Fitting a nanobody to a bacterial SCP orthologue domain

A surface that mixes polar and greasy groups poses a chemical problem: a binder must cover the greasy parts while replacing the hydrogen bonds that the polar parts make with water. The site considered here, on an SCP orthologue domain-containing protein from Microbispora, is such a surface, with aromatic, aliphatic, amide and acidic side chains close together. Computation supplies every structure below and every verdict on whether binding rises, falls or holds; nothing is measured.

Target sequence: MYEQYLHGVPEAADTVRRWARTTARQHHPALADECERIIARLVADAVPRTPADGLIKVVIIPSLTGLRIEVGDPGDPVPSGAGSEWAEVSTLAASFGASRTAQGHRAWAELRKPTRAGGDVR

Starting nanobody: EVQLVESGGGLVQPGGSLRLSCAASDYISGIVTMGWYRQAPGKGREFVAAITYSGITNYADSVKGRFTISRDNSKNTVYLQMNSLRAEDTAVYYCAAGVSPGKPKLYWGQGTQVTVSS

The two are predicted to dock like this:
């Protein structure tokens, strides 16, 4: 499990991209582009909910089958159906969602490695 | 409960350089990020730079290429190297530390004055 705490500023989304790509390459190189794009989108979505003294928590959880991405923020839960912000996530992820937590809001996405790649993926 | 000790502020001419330091108490556990904010007279506090415990850096656009944040892994200390200083960089600079677990939030130092003036 890999985690970072980011300041809730617009620059956070671009900053997390390199970390996410590097982390994904260590476990599932074929998912690095998708991981980078998804985590940046989820962080950008979290920034407006994060107060000036709040932090955004980002987590990458590798597994044998792929990567799980989680982004938490301390803000109020948003209603489901903020769908336009999630269009890229819905295209790239095998599954995704969001929920209320004790600490605020959490968004997540799951990426799966291709099942037919036959050992040529690093 | 978080104790942050800042140093390195002062008066400098435009184009000059300063290096700010901020040390967190050795007994503080759960620091997950450290950074710098600034506040000019009559304005809100604004983000300048941050570095996570693992070394991920983040900069405000107004300081990119001029300021560099770094940390000393052995001392819980963060530094801000400020180059090519301008009059608009004049502010009180606050060290900030993000602490977890629980509800993660920022804690603040007392501030150090940076003045860029001919």
């Amino acid at each position: 499990m890999y985690e970072q705490y980011l300041h809730g500023v617009p620059e956070a989304a671009d900053t997390v991209r390199r970390w996410a790509r590097t982390t994904a390459r260590q476990h599932h190189p074929a998912l690095a582009d998708e991981c980078e794009r998804i985590i940046a989108r989820l962080v950008a979505d979290a920034v407006p909910r994060t107060p000036a003294d709040g932090l955004i928590k980002v987590v990458i959880i590798p597994s044998l089958t792929g990567l799980r991405i989680e982004v938490g923020d301390p803000g109020d839960p948003v209603p489901s159906g903020a769908g336009s912000e999630w269009a890229e996530v819905s295209t790239l992820a095998a599954s995704f969602g969001a929920s209320r937590t004790a600490q605020g809001h959490r968004a997540w996405a799951e990426l799966r490695k291709p099942t037919r790649a036959g050992g040529d993926v690093r | 409960e978080v104790q942050l000790v800042e140093s390195g502020g002062g008066l400098v001419q435009p184009g000059g350089s300063l290096r700010l330091s901020c040390a967190a108490s050795d007994y503080i556990s759960g620091i997950v990020t450290m950074g710098w904010y600034r506040q000019a007279p009559g304005k809100g506090r604004e983000f300048v730079a941050a570095i996570t415990y693992s070394g991920i850096t983040n900069y405000a656009d107004s300081v990119k290429g001029r300021f560099t944040i770094s940390r000393d892994n052995s001392k819980n200390t963060v530094y801000l190297q400020m180059n090519s200083l301008r009059a608009e960089d004049t502010a009180v600079y606050y060290c900030a530390a993000g602490v977890s677990p629980g509800k993660p939030k920022l804690y603040w130092g007392q501030g150090t004055q940076v003045t860029v003036s001919s």

Residues are numbered sequentially along each chain, without an antibody numbering scheme. Substitutions are always in the binder, and each trial is compared with the reference, the best design so far.

In the starting model, target H7 sits in a loop, hydrogen-bonded to binder T33 and Y37 and flanked by binder A50 and L106. On the adjoining strand, target Q4 meets the binder's CDR2 loop, while target Y5 meets CDR1 and CDR3. CDR2 also reaches a target helix bearing E11, T15 and W19, and CDR3 reaches target D53 and L55.

Problem 1. Is predicted binding better after T33M, in CDR1, or not?

Solution. Not. It is far worse. Binder T33 lies against target H7 and hydrogen-bonds to it, whereas the methionine variant cannot be placed on the target with confidence. Methionine is longer and has no hydroxyl, so it probably both crowds the histidine and deprives it of a partner. The starting design remains the reference.

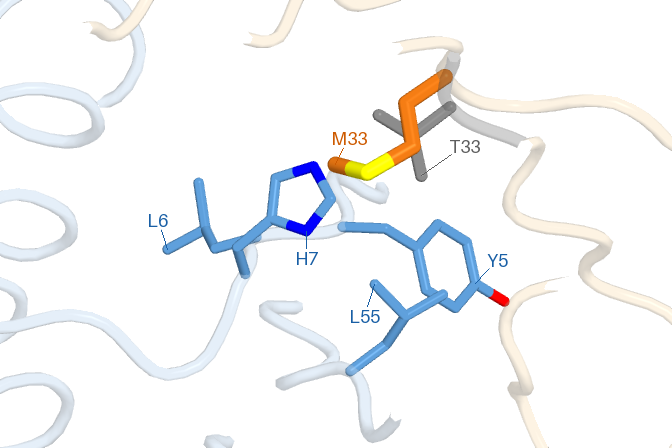
T33M near target Y5, H7 and L55, with the old side chain gray, the new one orange and target residues blue, as in all the close-ups. The close-ups each come from a single predicted structure, whose polar contacts are dashed; only those that persist from model to model count as bonds in the text.

Problem 2. Weaker or stronger in the model: the binder with A50S+S100T+P101L, in CDR2 and CDR3?

Solution. Stronger. Binder S50 rests against target H7 as the alanine does. At binder position 100, threonine keeps serine's packing against target Y5 but loses the hydrogen bond, and neither proline nor leucine at 101 touches the target consistently. Threonine's extra methyl may suit the aromatic ring, but the contacts do not say which substitution helps. All three are carried into the new reference.

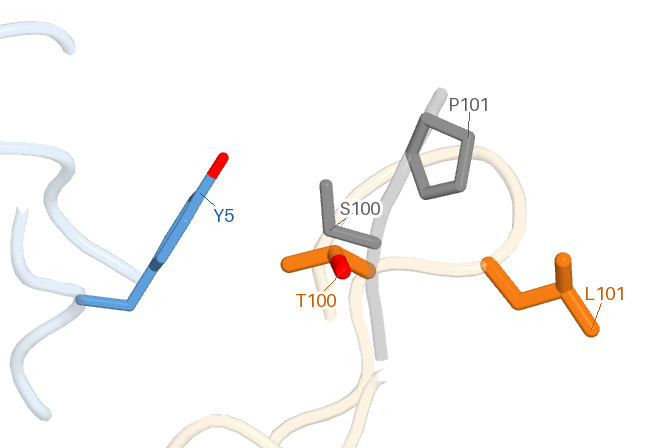
S100T and P101L, shown with target Y5.

Problem 3. Is computed binding lower or higher after V32L+T33N+I56V, in CDR1 and CDR2?

Solution. Much lower, with no dependable model of the complex. In the reference, binder V32 covers target Y5, T33 bonds to target H7, and I56 lies on target Q4 and W19. Asparagine can form hydrogen bonds, though with a different reach from threonine. The failure fits a sensitive position 33, but the other substitutions could contribute, and none is kept.

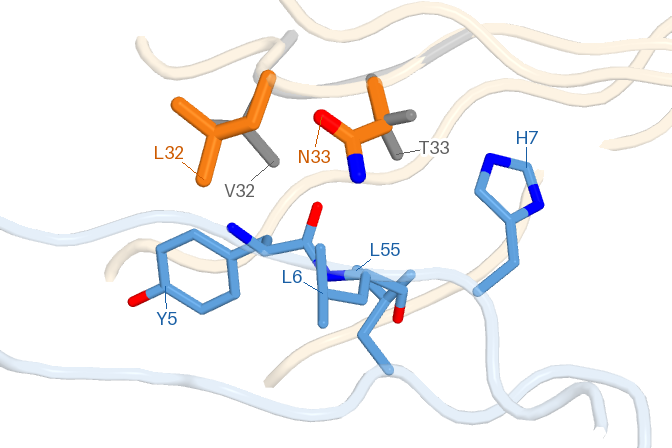
V32L and T33N overlaid on the reference's pose, near target Y5, H7 and L55.

Problem 4. In which direction does T57Q, in CDR2, push predicted binding?

Solution. Nowhere; it stays about level. Threonine and glutamine alike only graze target T15, suggesting that this side chain contributes little. The reference keeps T57.

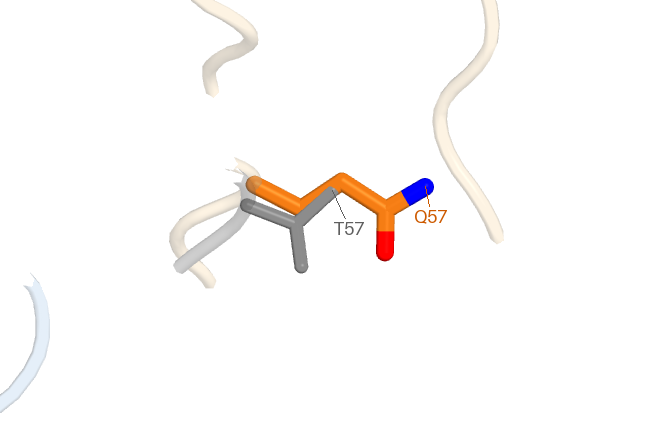
T57Q, with no target residue near enough to be drawn.

Problem 5. Is modelled binding better after T100G, in CDR3, or not?

Solution. Not. It is worse. Binder T100 sits against target Y5, and glycine hardly reaches it. Removing the side chain probably uncovers part of the ring and may also loosen the loop. T100 stays.

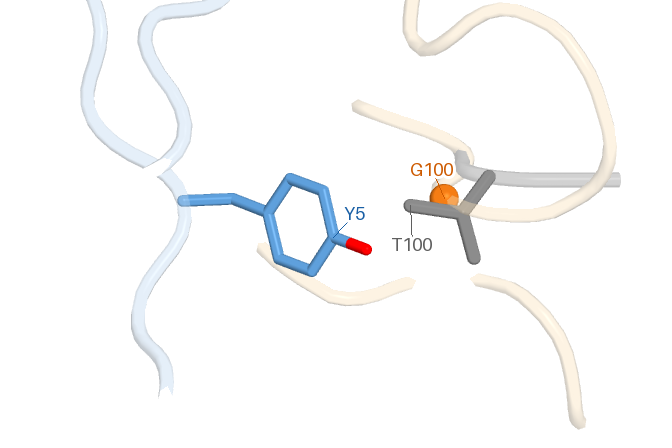
T100G beside target Y5.

Problem 6. Weaker or stronger, by prediction: the binder with K103R, in CDR3?

Solution. Neither. The substitution preserves the positive charge, and neither side chain makes a lasting contact with the target, so there seems little to gain or lose. The reference is unchanged.

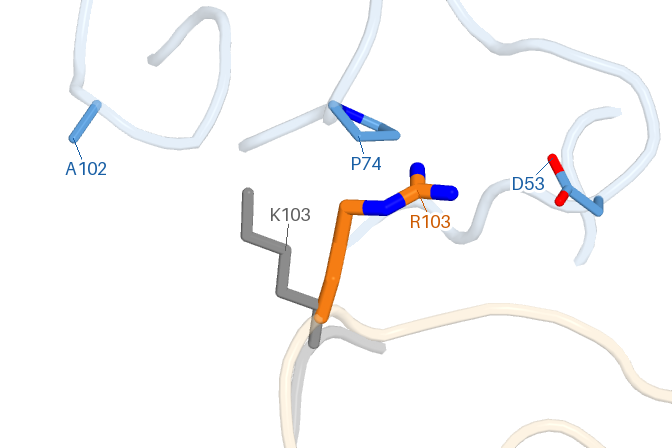
K103R, shown with target D53, P74 and A102.

Problem 7. Is predicted binding lower or higher after I56L, in CDR2?

Solution. Higher. Leucine keeps isoleucine's contacts with target Q4 and W19 and adds target T15. The two side chains are equal in size, but leucine branches one carbon farther from the backbone, which plausibly fits the space between strand and helix better. L56 joins the reference.

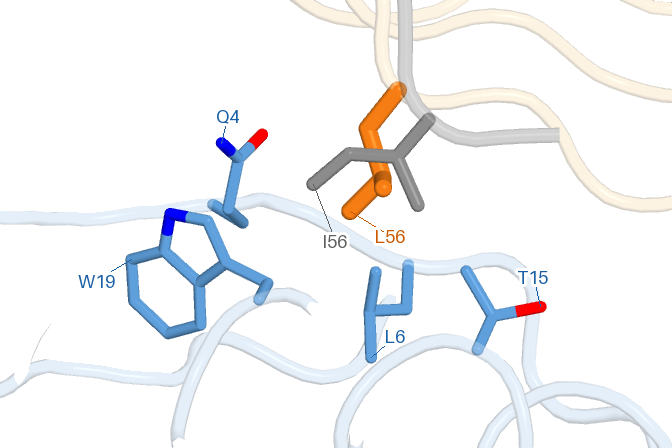
I56L among target Q4, L6, T15 and W19.

Problem 8. In which direction does S50T+K105L+L106I, in CDR2 and CDR3, push computed binding?

Solution. Steeply downward, and no reliable bound arrangement emerges. In the reference, binder S50 touches target H7, and K105 forms a salt bridge with target D53. Binder L106 nestles against target H7, D53 and L55, with a backbone-to-backbone hydrogen bond to D53. The variant removes the charge and adds branching close to the backbone at both positions beside the histidine. Any of these could be costly, and all are discarded.

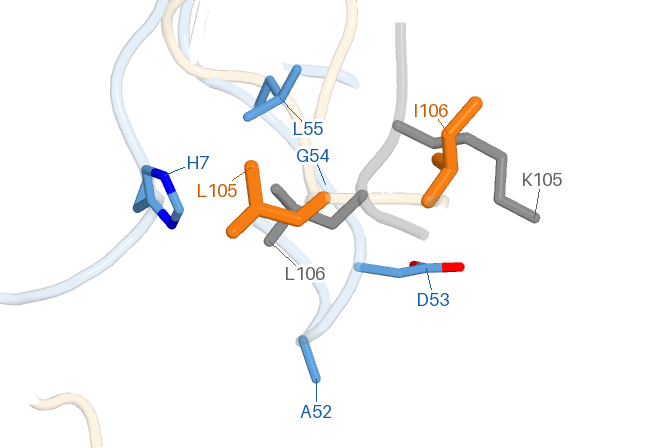
K105L and L106I overlaid on the reference's pose, near target H7, D53 and L55.

Problem 9. Is predicted binding better after L56V+N58Y+K103L, in CDR2 and CDR3, or not?

Solution. Not. It is much worse, and the binder's placement becomes uncertain. Valine shortens the side chain that spans target Q4, T15 and W19. Tyrosine puts a large ring where binder N58 fits against target E11 and hydrogen-bonds to target T15. These seem likelier causes than the change at 103, which has no regular target contact, but the trial cannot separate them. The reference stands.

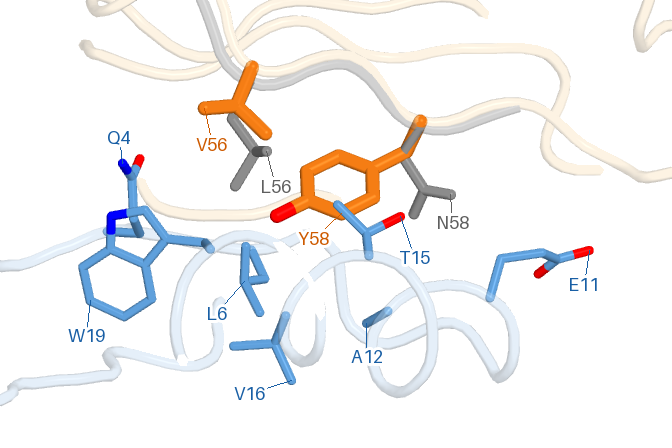
L56V and N58Y overlaid on the reference's pose, near target Q4, E11, T15 and W19.

Problem 10. Weaker or stronger in the model: the binder with V32S, in CDR1?

Solution. Weaker. Serine still touches target Y5, so the contact itself survives. A small polar side chain presumably covers the ring less well than valine's hydrocarbon does. V32 is retained.

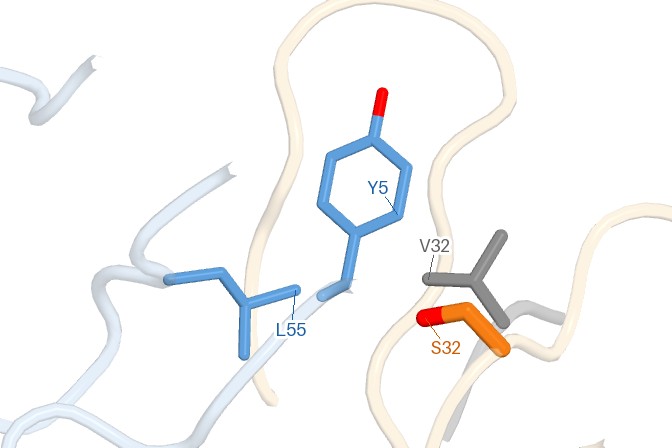
V32S, shown with target Y5 and L55.

Problem 11. Is computed binding lower or higher after T52V+L56F+N58V, all in CDR2?

Solution. Lower. Binder V52 still meets target Q4, and V58 still meets target E11 and T15, but the hydrogen bonds to Q4 and T15 from these positions are gone. Binder F56 keeps target W19 while exchanging Q4 and T15 for R18. Lost polar pairing and shifted packing are both plausible causes. Nothing is carried forward.

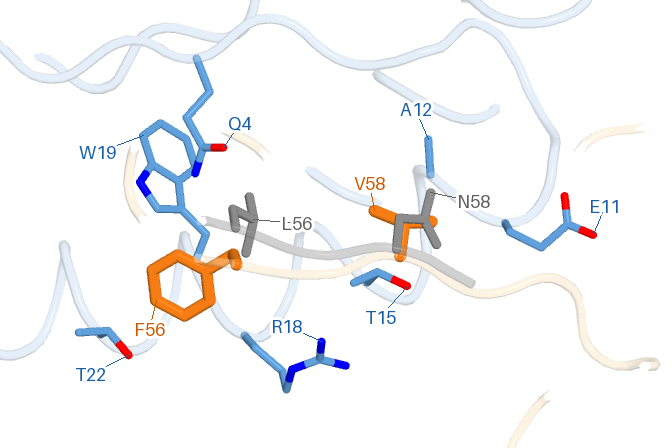
L56F and N58V near target Q4, E11, T15, R18 and W19.

Problem 12. In which direction does L56F alone push predicted binding?

Solution. Downward. Phenylalanine again lies on target R18 and W19, giving up leucine's contacts with Q4 and T15. The ring appears too large for the space that leucine fills. This substitution is harmful by itself, though that does not clear its companions in the previous trial. L56 stays.

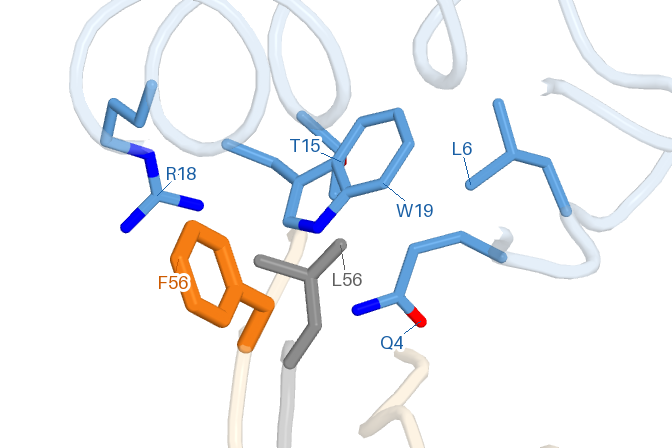
L56F among target Q4, T15, R18 and W19.

Problem 13. Is modelled binding better after G35H+T57A+L106D, one in each CDR, or not?

Solution. Not. It is far worse, with no trustworthy structure for the pair. Binder G35 just brushes target H7, so histidine may find no room there, while T57 only skims target T15 and R18. Aspartate at 106 replaces a hydrophobic contact and would bring a negative charge near target D53. Crowding and repulsion are reasonable guesses, neither tested alone. The reference is kept.

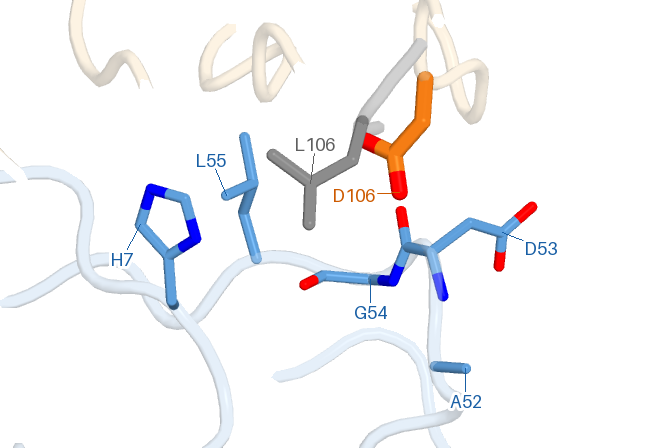
L106D overlaid on the reference's pose, near target H7, D53 and L55.

Problem 14. Weaker or stronger, by prediction: the binder with T57I, in CDR2?

Solution. Neither. Threonine grazes target T15 and R18, and isoleucine grazes only T15. Framework residue F47 of the binder also loses a contact with target E11, at no evident cost. Position 57 thus tolerates both a polar and a greasy replacement, and T57 remains.

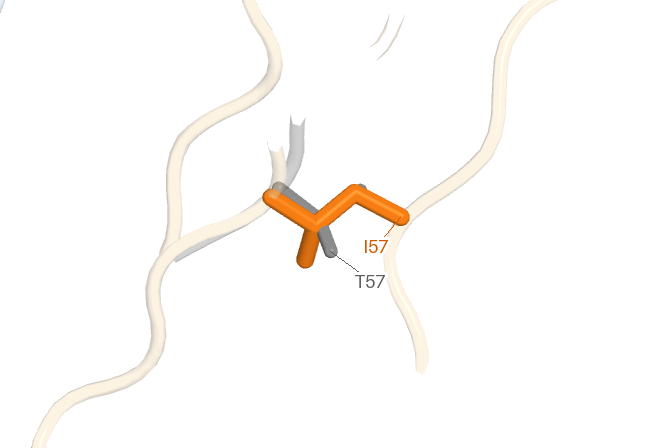
T57I, with no target residue within drawing range.

Problem 15. Is predicted binding lower or higher after L106Y, in CDR3?

Solution. Far lower, and the model no longer settles on a convincing complex. This trial isolates the binder leucine that fits among target H7, D53 and L55. Tyrosine's bulky, rigid ring probably cannot occupy that space while the backbone stays bonded to D53. L106 is retained.

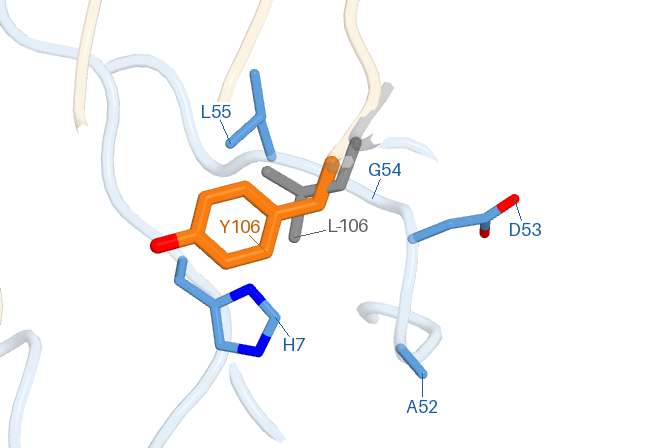
L106Y, shown with target H7, D53 and L55.

Problem 16. In which direction does N58T, in CDR2, push computed binding?

Solution. Upward. Like asparagine, threonine lies against target E11 and T15 and hydrogen-bonds to T15. Binder F47 loses its contact with target E11, so the contacts do not explain the gain. Threonine may simply supply the same bond from a more compact, less flexible side chain. T58 enters the reference.

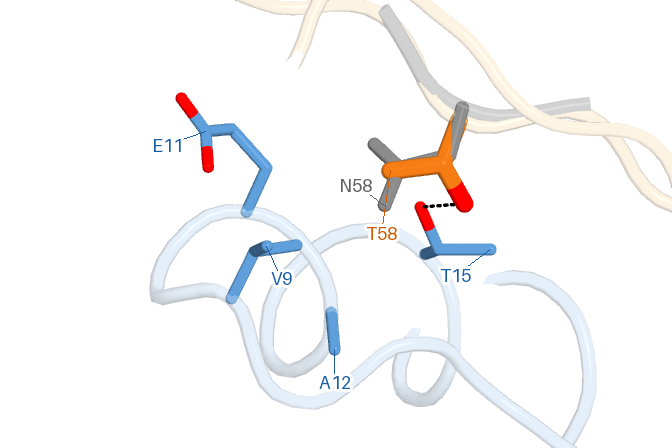
N58T near target V9, E11, A12 and T15.

Problem 17. Is predicted binding better after Y59L+P104L+L106P, in CDR2 and CDR3, or not?

Solution. Not. It is far worse, despite some new contacts. Binder position 59 barely reaches target E11 either way. Binder L104 keeps proline's contacts with target Y5 and L55, adds D73 and P74, and forms a backbone hydrogen bond with L55. Binder T33 also gains target L55, and binder W108 gains D53.

However, P106, which has no backbone NH, loses both the hydrogen bond to target D53 and the contact with H7. Binder T52 and T100 stop packing on target Q4 and Y5, respectively, and binder T57 loses a backbone hydrogen bond to target R18. The interface seems to rearrange at the expense of its center, although no single substitution can be blamed. The variant is dropped.

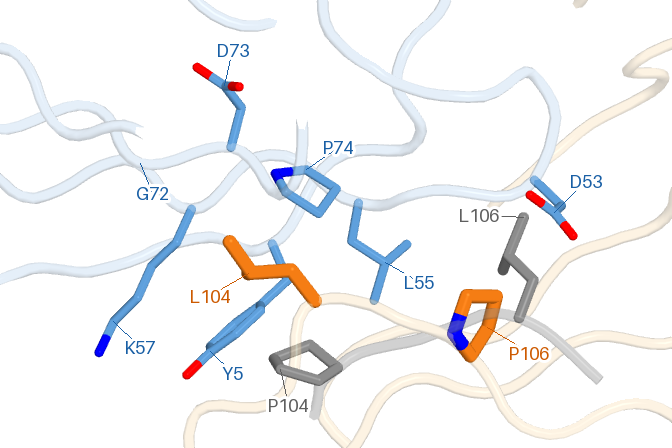
P104L and L106P near target Y5, D53, L55, D73 and P74.

The best design overall is the reference from trial 16, carrying A50S+I56L+N58T+S100T+P101L. Its interface is modelled with confidence, and it is predicted to bind far better than the starting nanobody.

Final sequence: EVQLVESGGGLVQPGGSLRLSCAASDYISGIVTMGWYRQAPGKGREFVASITYSGLTTYADSVKGRFTISRDNSKNTVYLQMNSLRAEDTAVYYCAAGVTLGKPKLYWGQGTQVTVSS

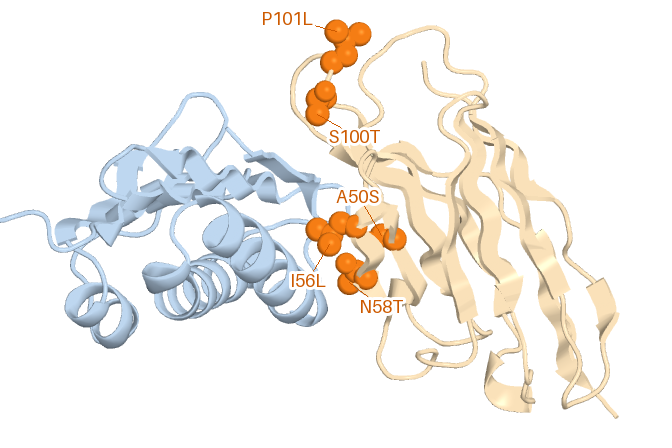
The whole final complex, with the target pale blue, the binder pale orange and the side chains that differ from the start as orange spheres.

The predictions favor a snug, partly polar enclosure for target H7: hydrogen bonds from binder T33 and Y37, with F47, a small residue at 50 and L106 around it. Binder L106 also ties the CDR3 backbone to target D53, beside K105. Every variant that alters 33 or 106 fares far worse, although only T33M and L106Y are tested alone.

Around target Y5, the predictions favor compact side chains with some hydrocarbon surface, such as binder V32 and T100. On the CDR2 side they favor leucine at 56, spanning target Q4, T15 and W19, and threonine at 58, bonding to target T15, while binder T52 and S54 keep their hydroxyls on target Q4. The side chains at binder 57 and 103 offer little leverage in the substitutions tried. The changes to avoid are extra bulk beside target H7, an aromatic ring at binder 56, and trimming the side chains that cover target Y5.